User: The target is the enamine deaminase RidA from Roseobacteraceae: MIERTNPTTLSASVDYGYSQLTAISATSKIVFVSGQLGDFADGQKAEGFEKQVGRSFENLRLALEAVGSGPEKVVKVTILVVGHTEDRLAIVSEHRRRFFGDARPASTLIPVQRLAGDWMEFEIDAVAVV

The starting binder is a nanobody: QVQLVESGGGLVQAGGSLRLSCAASRRSLGFFIIAWFRQAPGKEREFVAKIVWLFGWATYGDSVKGRFTISRDKGKNTVYLQMDSLKPEDTAVYYCAAVEGRRYSELPEVYDYWGQGTQVTVSS

The predicted pose of the binder on its target:
Amino acid sequence: MIERTNPTTLSASVDYGYSQLTAISATSKIVFVSGQLGDFADGQKAEGFEKQVGRSFENLRLALEAVGSGPEKVVKVTILVVGHTEDRLAIVSEHRRRFFGDARPASTLIPVQRLAGDWMEFEIDAVAVV
Amino acid sequence: QVQLVESGGGLVQAGGSLRLSCAASRRSLGFFIIAWFRQAPGKEREFVAKIVWLFGWATYGDSVKGRFTISRDKGKNTVYLQMDSLKPEDTAVYYCAAVEGRRYSELPEVYDYWGQGTQVTVSS
Repeated sequence: MIERTNPTTLSASVDYGYSQLTAISATSKIVFVSGQLGDFADGQKAEGFEKQVGRSFENLRLALEAVGSGPEKVVKVTILVVGHTEDRLAIVSEHRRRFFGDARPASTLIPVQRLAGDWMEFEIDAVAVV
Repeated sequence: QVQLVESGGGLVQAGGSLRLSCAASRRSLGFFIIAWFRQAPGKEREFVAKIVWLFGWATYGDSVKGRFTISRDKGKNTVYLQMDSLKPEDTAVYYCAAVEGRRYSELPEVYDYWGQGTQVTVSS
């Protein structure tokens, strides 16, 4: 089971949709999920930043389901954003909140100059347990 | 530098509704948390609700959850508190408060900016 800790000696993260710390037992089965993008299995691509964010979270859900995991079992995410702005932060943060609900993973957001392809504006990976 | 001005208080019968407004000065509110606190006579200030300005995400005190709704209008730099199903125990001076950054924000001592308060009186 995931222990989520938000010490008062650190800034308050819960209001912003993530936990400062997440801990798991050494006996847990750990799954590392590769970065998910706004594409489809048939090669189509979601157009525009917000649709890419939405599709990337859907792909994350599909990846987690494939191993019997789910949003509530995610320990940590890393979020990569091309062209980061306050507006893009708000879009990402709302999708993260809806996807994880009360299961607030540890989270790092990294603005990047570009991802592997020019069309890619958003990428999310995860560490989860089964 | 943020100035906060509350409005919308008044007298209302139990079961009634009021909407409070908190207008912020013309500064960007970015990463601010805006909150409502209330203080009944002889009691400490009680956390009512807060909103993360950037995201519009709300948190409520247990005594008001389900009855009160906090919201914001980014164009007007204004936060609202819709108070429904009012009870006599909701009678208090309601204060708008603001703090920038990721702080533990349900304690009044964390907040840097305060309005002057608006009286809400709920008669039985």

Where does it sit?

Expert: The site combines the target's N-terminal stretch, from Asn6 to Gln20, with a helical surface running from Glu86 to Arg97. The nanobody's CDR3 lies along the first, CDR1 meets target Tyr16, and CDR2 spans both regions. Nothing here is measured: the structures are predictions, and every judgment about binding comes from scoring their interfaces. Numbering is sequential along each chain, not by an antibody scheme.

User: What happens with I33Y, V52N, F55L and Y104N in the nanobody?

Expert: The modelled interface deteriorates, and the starting sequence remains the working design. Binder Val52 and Phe55 normally rest against target Tyr16, Ile33 grazes it, and Tyr104 hydrogen-bonds to the target backbone at Asn6 and Pro7. Losing nonpolar and aromatic surface could hurt, but the variant has no reliable placement and no single substitution can be blamed.

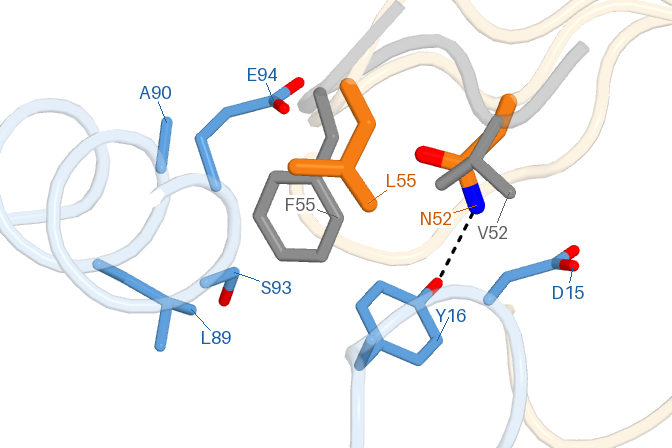
F55L and V52N near target Tyr16, Leu89 and Ser93, with old side chains gray, new ones orange and target residues blue. Here and below, any dashes link polar atoms that lie close in one sampled model; the discussion ignores those that don't recur across predictions.

User: How about W57Y with Y104R?

Expert: Computed binding goes down. Trp57 in CDR2 lies against target Asp15, Tyr16, Ser93 and Arg97 and hydrogen-bonds to Glu94, while Tyr104 covers Pro7, Thr8 and Ala12. Both ends of the interface change together, and the new arrangement is too uncertain to separate their effects.

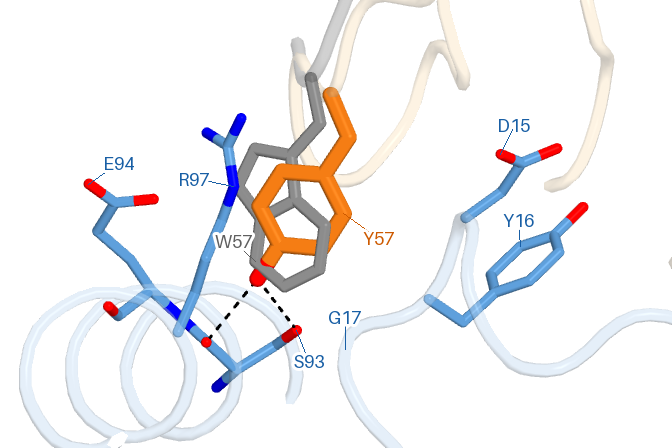
W57Y beside target Tyr16, Glu94 and Arg97.

User: And S28T?

Expert: It is predicted to be tolerated, with no real gain, so the working design stands. Neither serine nor threonine at this CDR1 position keeps a steady hold on the target. Binder Tyr104 loses its hydrogen bond to the target's Asn6 backbone, apparently at little cost.

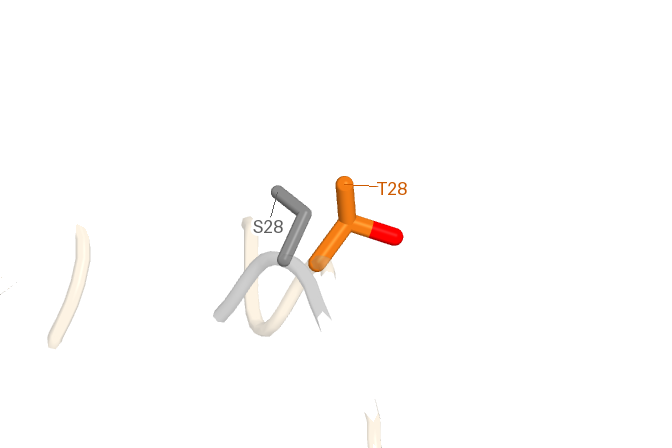
S28T, with no target residue near enough to draw.

User: What does W57Y do alone?

Expert: The calculation disfavors it and finds no trustworthy pose. Tyrosine is aromatic and can donate a hydrogen bond, but its ring is smaller and its donor sits elsewhere. Tryptophan's indole probably has the right shape to span target Tyr16 and Arg97 while reaching Glu94.

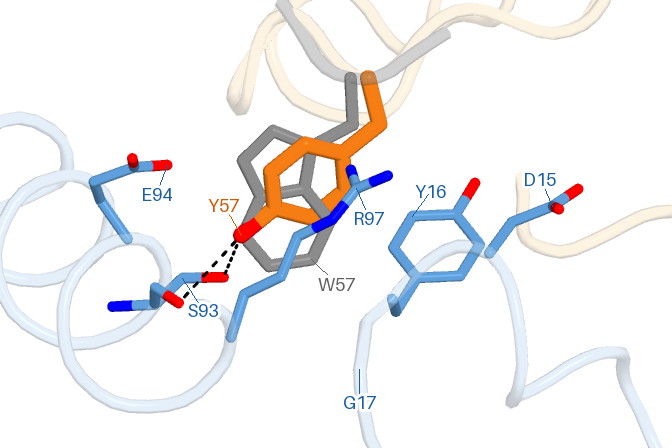
W57Y among target Tyr16, Ser93, Glu94 and Arg97.

User: What about L54I and R102S?

Expert: The modelled interface improves, and this variant becomes the working design. In CDR2, Ile54 keeps leucine's contact with target Glu86 but leaves Leu89. In CDR3, Ser102 only brushes target Ala12 and Asp15, giving up arginine's hydrogen bonds to Ala12 and Tyr18.

Elsewhere, binder Phe31 settles against target Tyr16 and Ile33 against Asp15. Binder Arg103 gains a hydrogen bond to the target's Asn6 backbone as Tyr104 lets go of that stretch. The benefit may come from this rearrangement, though neither substitution is isolated.

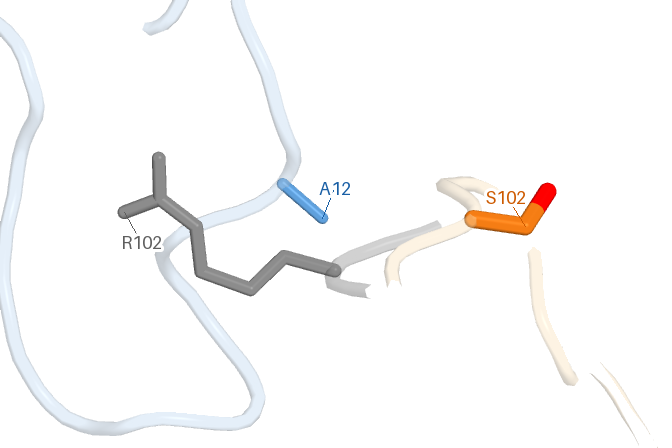
R102S near target Ala12, with the old binder laid onto the new pose.

User: How does F55V fare?

Expert: Computed binding drops sharply. The binder's Phe55 ring covers Leu89, Ala90 and Ser93 on the target helix, and with valine the complex is no longer modelled convincingly. Valine is hydrophobic too, but likely too short to fill that space.

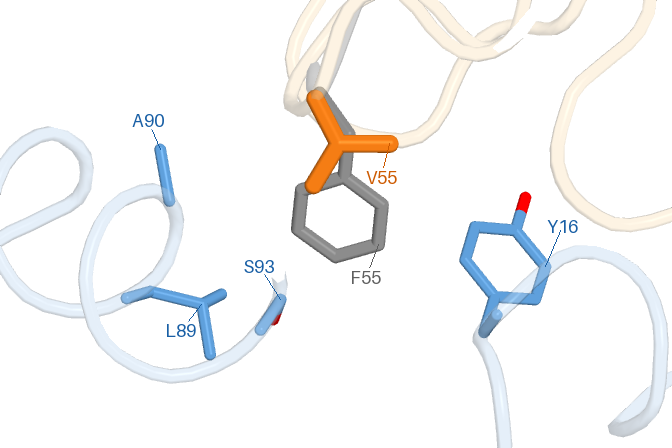
F55V facing target Tyr16, Leu89, Ala90 and Ser93.

User: And W57Y together with V99A?

Expert: This pair is predicted to be very damaging, leaving the pose unresolved. Val99 in CDR3 has no lasting target contact, whereas Trp57 engages target Tyr16, Ser93, Glu94 and Arg97. Given its earlier result alone, W57Y is the likelier cause, though V99A may contribute.

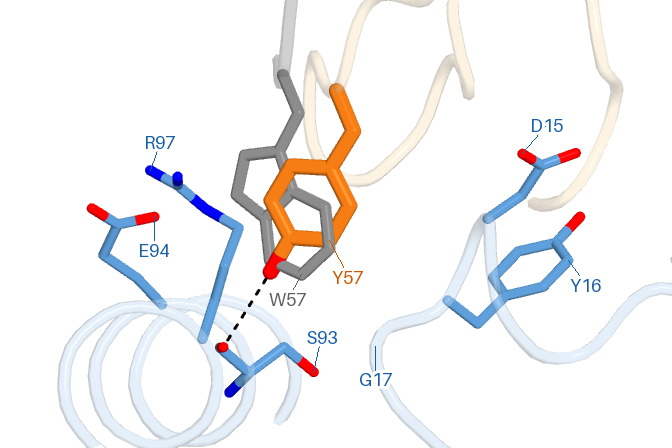
W57Y next to target Tyr16, Ser93 and Glu94.

User: What about W57V and S102I?

Expert: The calculation strongly disfavors them and yields no dependable complex. Valine at binder position 57 has neither the indole's broad face nor a donor for target Glu94. Isoleucine also adds branched bulk near target Ala12 and Asp15, with an effect that cannot be separated out.

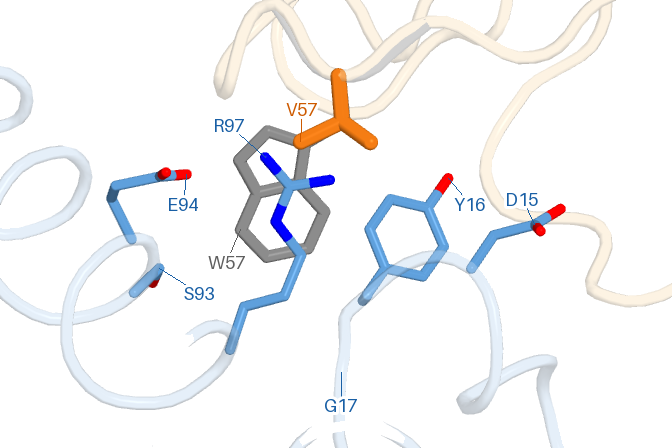
W57V near target Tyr16, Glu94 and Arg97, with the variant laid onto the earlier design's pose.

User: Suppose the substitutions are I33P, W57Y, R103P and L107E?

Expert: The modelled interface deteriorates badly. In the working design, Ile33 rests on target Asp15, Arg103 hydrogen-bonds to the target backbone at Asn6, Pro7, Leu10 and Ser11, and Leu107 makes no steady contact. Proline cannot donate those bonds and may distort both loops. With Trp57 also gone and no credible pose, the cause stays open.

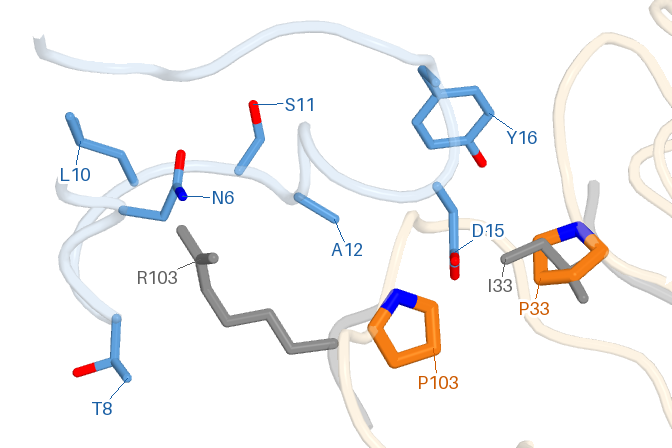
R103P and I33P near target Asn6, Ser11 and Asp15, with the variant laid onto the earlier design's pose.

User: What do S28Y and K50T give?

Expert: Computed binding falls steeply, and the nanobody's position becomes uncertain. Threonine cannot replace the salt bridge from Lys50 in CDR2 to target Asp15, which is a plausible explanation. Binder Ser28 has no regular contact to lose, but a bulky tyrosine there could cause trouble of its own.

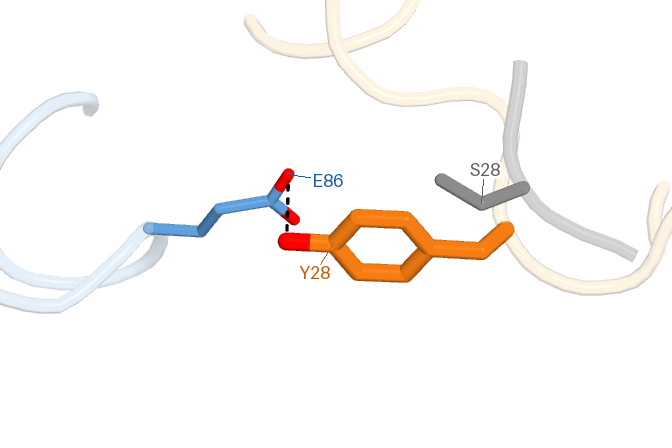
S28Y near target Glu86.

User: How about S28A, W57M, Y104F and S105T?

Expert: The combination is heavily disfavored by the calculation, with no clear docking. Flexible methionine lacks Trp57's flat ring and its hydrogen bond to target Glu94. Threonine might also disturb the bond from binder Ser105 to target Asp15. Ser28 and Tyr104 have little contact at this stage, so they are weaker suspects.

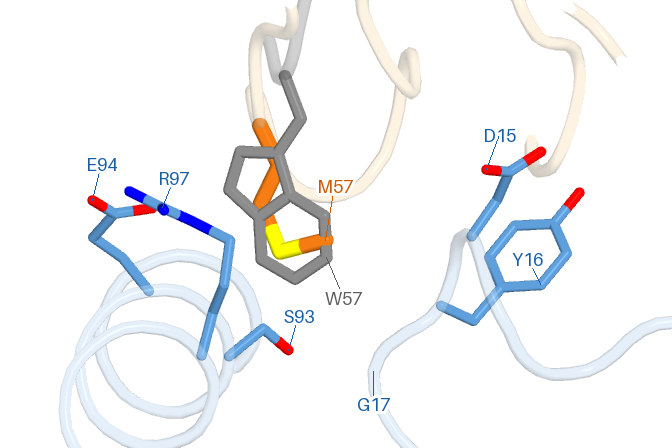
W57M beside target Tyr16, Glu94 and Arg97.

User: And I54Q with R103A?

Expert: These are predicted to be severely damaging. Glutamine puts a polar group where binder Ile54 leans on target Glu86, and alanine removes the side chain through which Arg103 holds the target's N-terminal loop. Either could account for the lack of a settled pose.

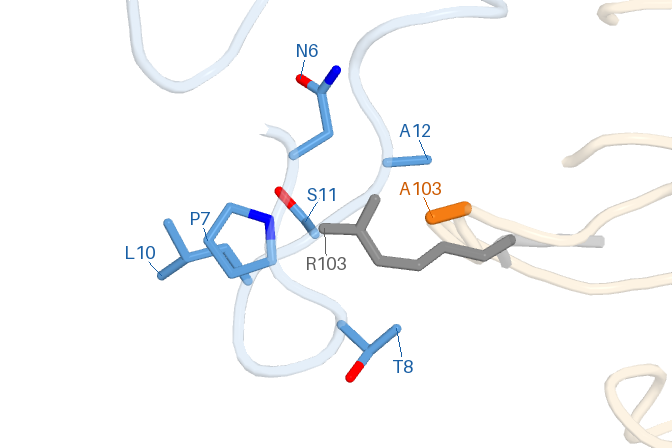
R103A facing target Asn6, Pro7, Leu10 and Ser11.

User: What does R103Q do?

Expert: Computed binding goes up, making this the new working design. Gln103 gives up arginine's bonds to the target backbone at Asn6, Pro7 and Leu10, keeps the one at Ser11, and adds a hydrogen bond to Ser13. It still nestles against Asn6 and Ala12, while binder Val52 gains contact with target Asp15. A shorter, neutral amide that both donates and accepts hydrogen bonds seems to suit this loop better.

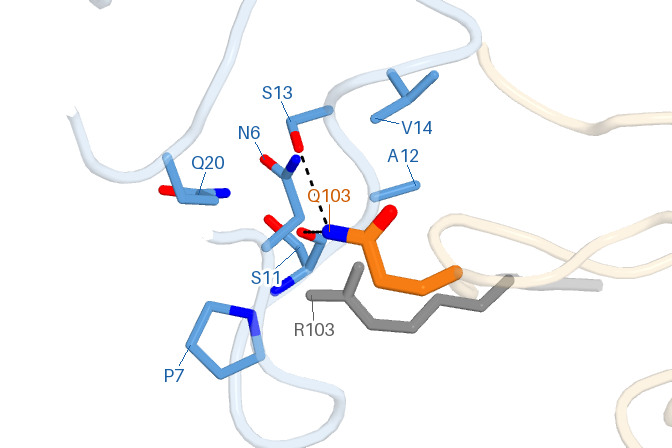
R103Q among target Asn6, Ser11, Ala12 and Ser13.

User: And Y104K?

Expert: The modelled interface is essentially unchanged in quality, so the substitution is not carried forward. Lysine lies against target Thr8 as tyrosine does, and binder Phe31 picks up contact with target Leu89. The ring at 104 appears dispensable in this design.

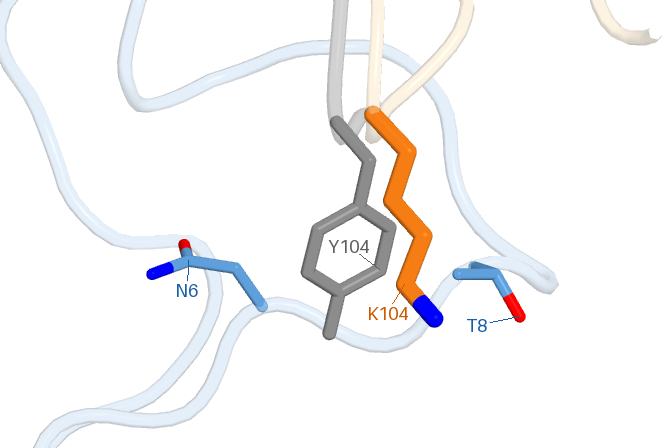
Y104K near target Asn6 and Thr8.

User: What about F31M, F32I, S102K and Y104K together?

Expert: The calculation favors this variant, and all its substitutions enter the working design. Met31 keeps the backbone hydrogen bond and packing with target Tyr16, while position 32 still has no stable target contact. Lys102 only skims target Ala12 and Asp15, and Lys104 stays on Thr8. Binder Lys74 even loses a salt bridge to target Glu86. The contacts do not explain the gain, and no single change can take credit.

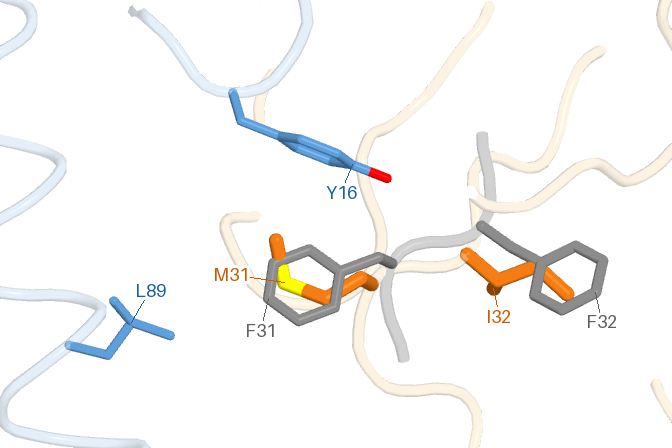
F31M and F32I near target Tyr16 and Leu89.

User: How do F55M, W57G, K102R and Q103K fare?

Expert: Computed binding plunges, and no convincing pose remains. The binder loses both rings that face the target helix, Phe55 over Leu89 and Trp57 by Glu94, along with the Gln103 amide that bonds to target Ser11 and Ser13. These losses probably matter more than the swap at lightly engaged position 102.

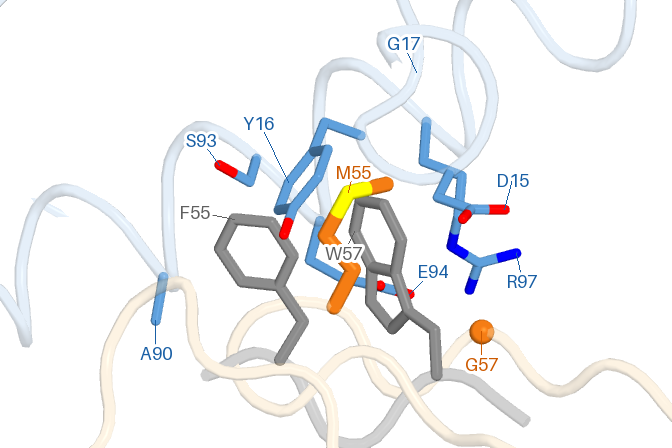
F55M and W57G opposite target Tyr16, Ala90, Ser93 and Glu94.

User: And I33D, I54P, G101S and K104M?

Expert: The modelled interface deteriorates greatly, to the point that the placement is unreliable. Binder Asp33 would bring a negative charge beside target Asp15, and Pro54 could bend CDR2 near target Glu86. Serine may disturb the backbone hydrogen bond between binder Gly101 and target Ala12, while Met104 changes the residue touching target Thr8. Their separate effects are unknown.

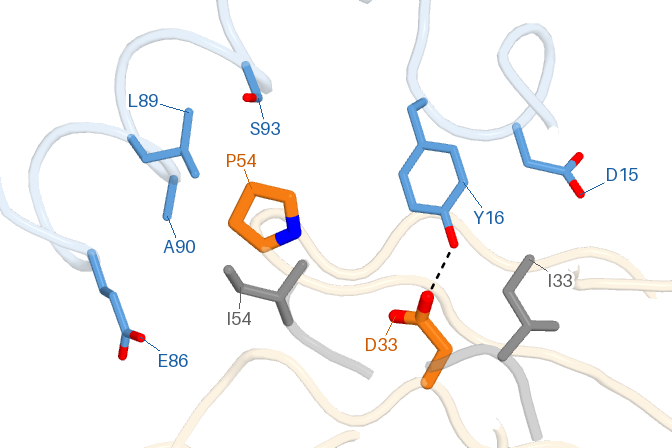
I54P and I33D near target Asp15, Tyr16 and Glu86.

User: What about M31G, I33Y, V52I and F55M?

Expert: The set is predicted to be highly damaging, with no well-defined complex. Glycine removes Met31's packing on target Tyr16, larger residues at 33 and 52 may crowd target Asp15 and Tyr16, and Met55 takes the ring off the target helix. Any of these could contribute.

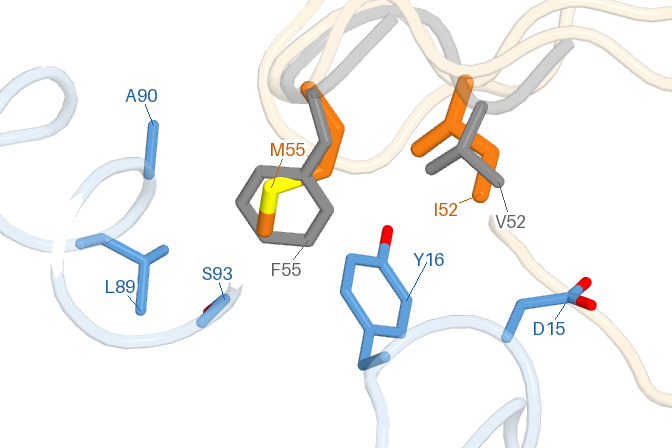
F55M and V52I near target Asp15, Tyr16, Leu89 and Ser93.

User: Which design comes out best overall?

Expert: It carries F31M, F32I, L54I, R102K, R103Q and Y104K relative to the start. Its computed binding is far better, though the predicted interface is only moderately confident.

Its sequence is: QVQLVESGGGLVQAGGSLRLSCAASRRSLGMIIIAWFRQAPGKEREFVAKIVWIFGWATYGDSVKGRFTISRDKGKNTVYLQMDSLKPEDTAVYYCAAVEGKQKSELPEVYDYWGQGTQVTVSS

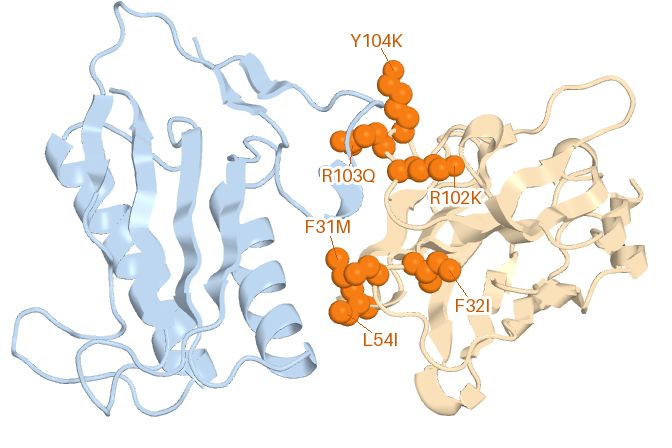
The whole final complex, with the target pale blue, the binder pale orange and side chains that differ from the start as orange spheres.

User: So what does this target want from a binder?

Expert: The predictions favor large aromatics against the target helix: Phe55 over Leu89, Ala90 and Ser93, and Trp57 between Tyr16 and Arg97, bonding to Glu94. Along the target's N-terminal loop, they favor a neutral amide at binder position 103 for Ser11 and Ser13. These preferences are each supported by a single substitution.

With less direct evidence, they favor keeping binder Lys50 and Ser105 as polar partners for target Asp15, and Gly101 against the Ala12 backbone. Nonpolar side chains at binder positions 31, 33 and 52 surround target Asp15 and Tyr16, and Ile54 rests on Glu86. Positions 102 and 104 allow some variety.

The clearest thing to avoid is shrinking Phe55 or Trp57. Prolines in the contacting loops, an acid or bulky ring at 33, and loss of Lys50 also appear only in disfavored variants, though always alongside other changes.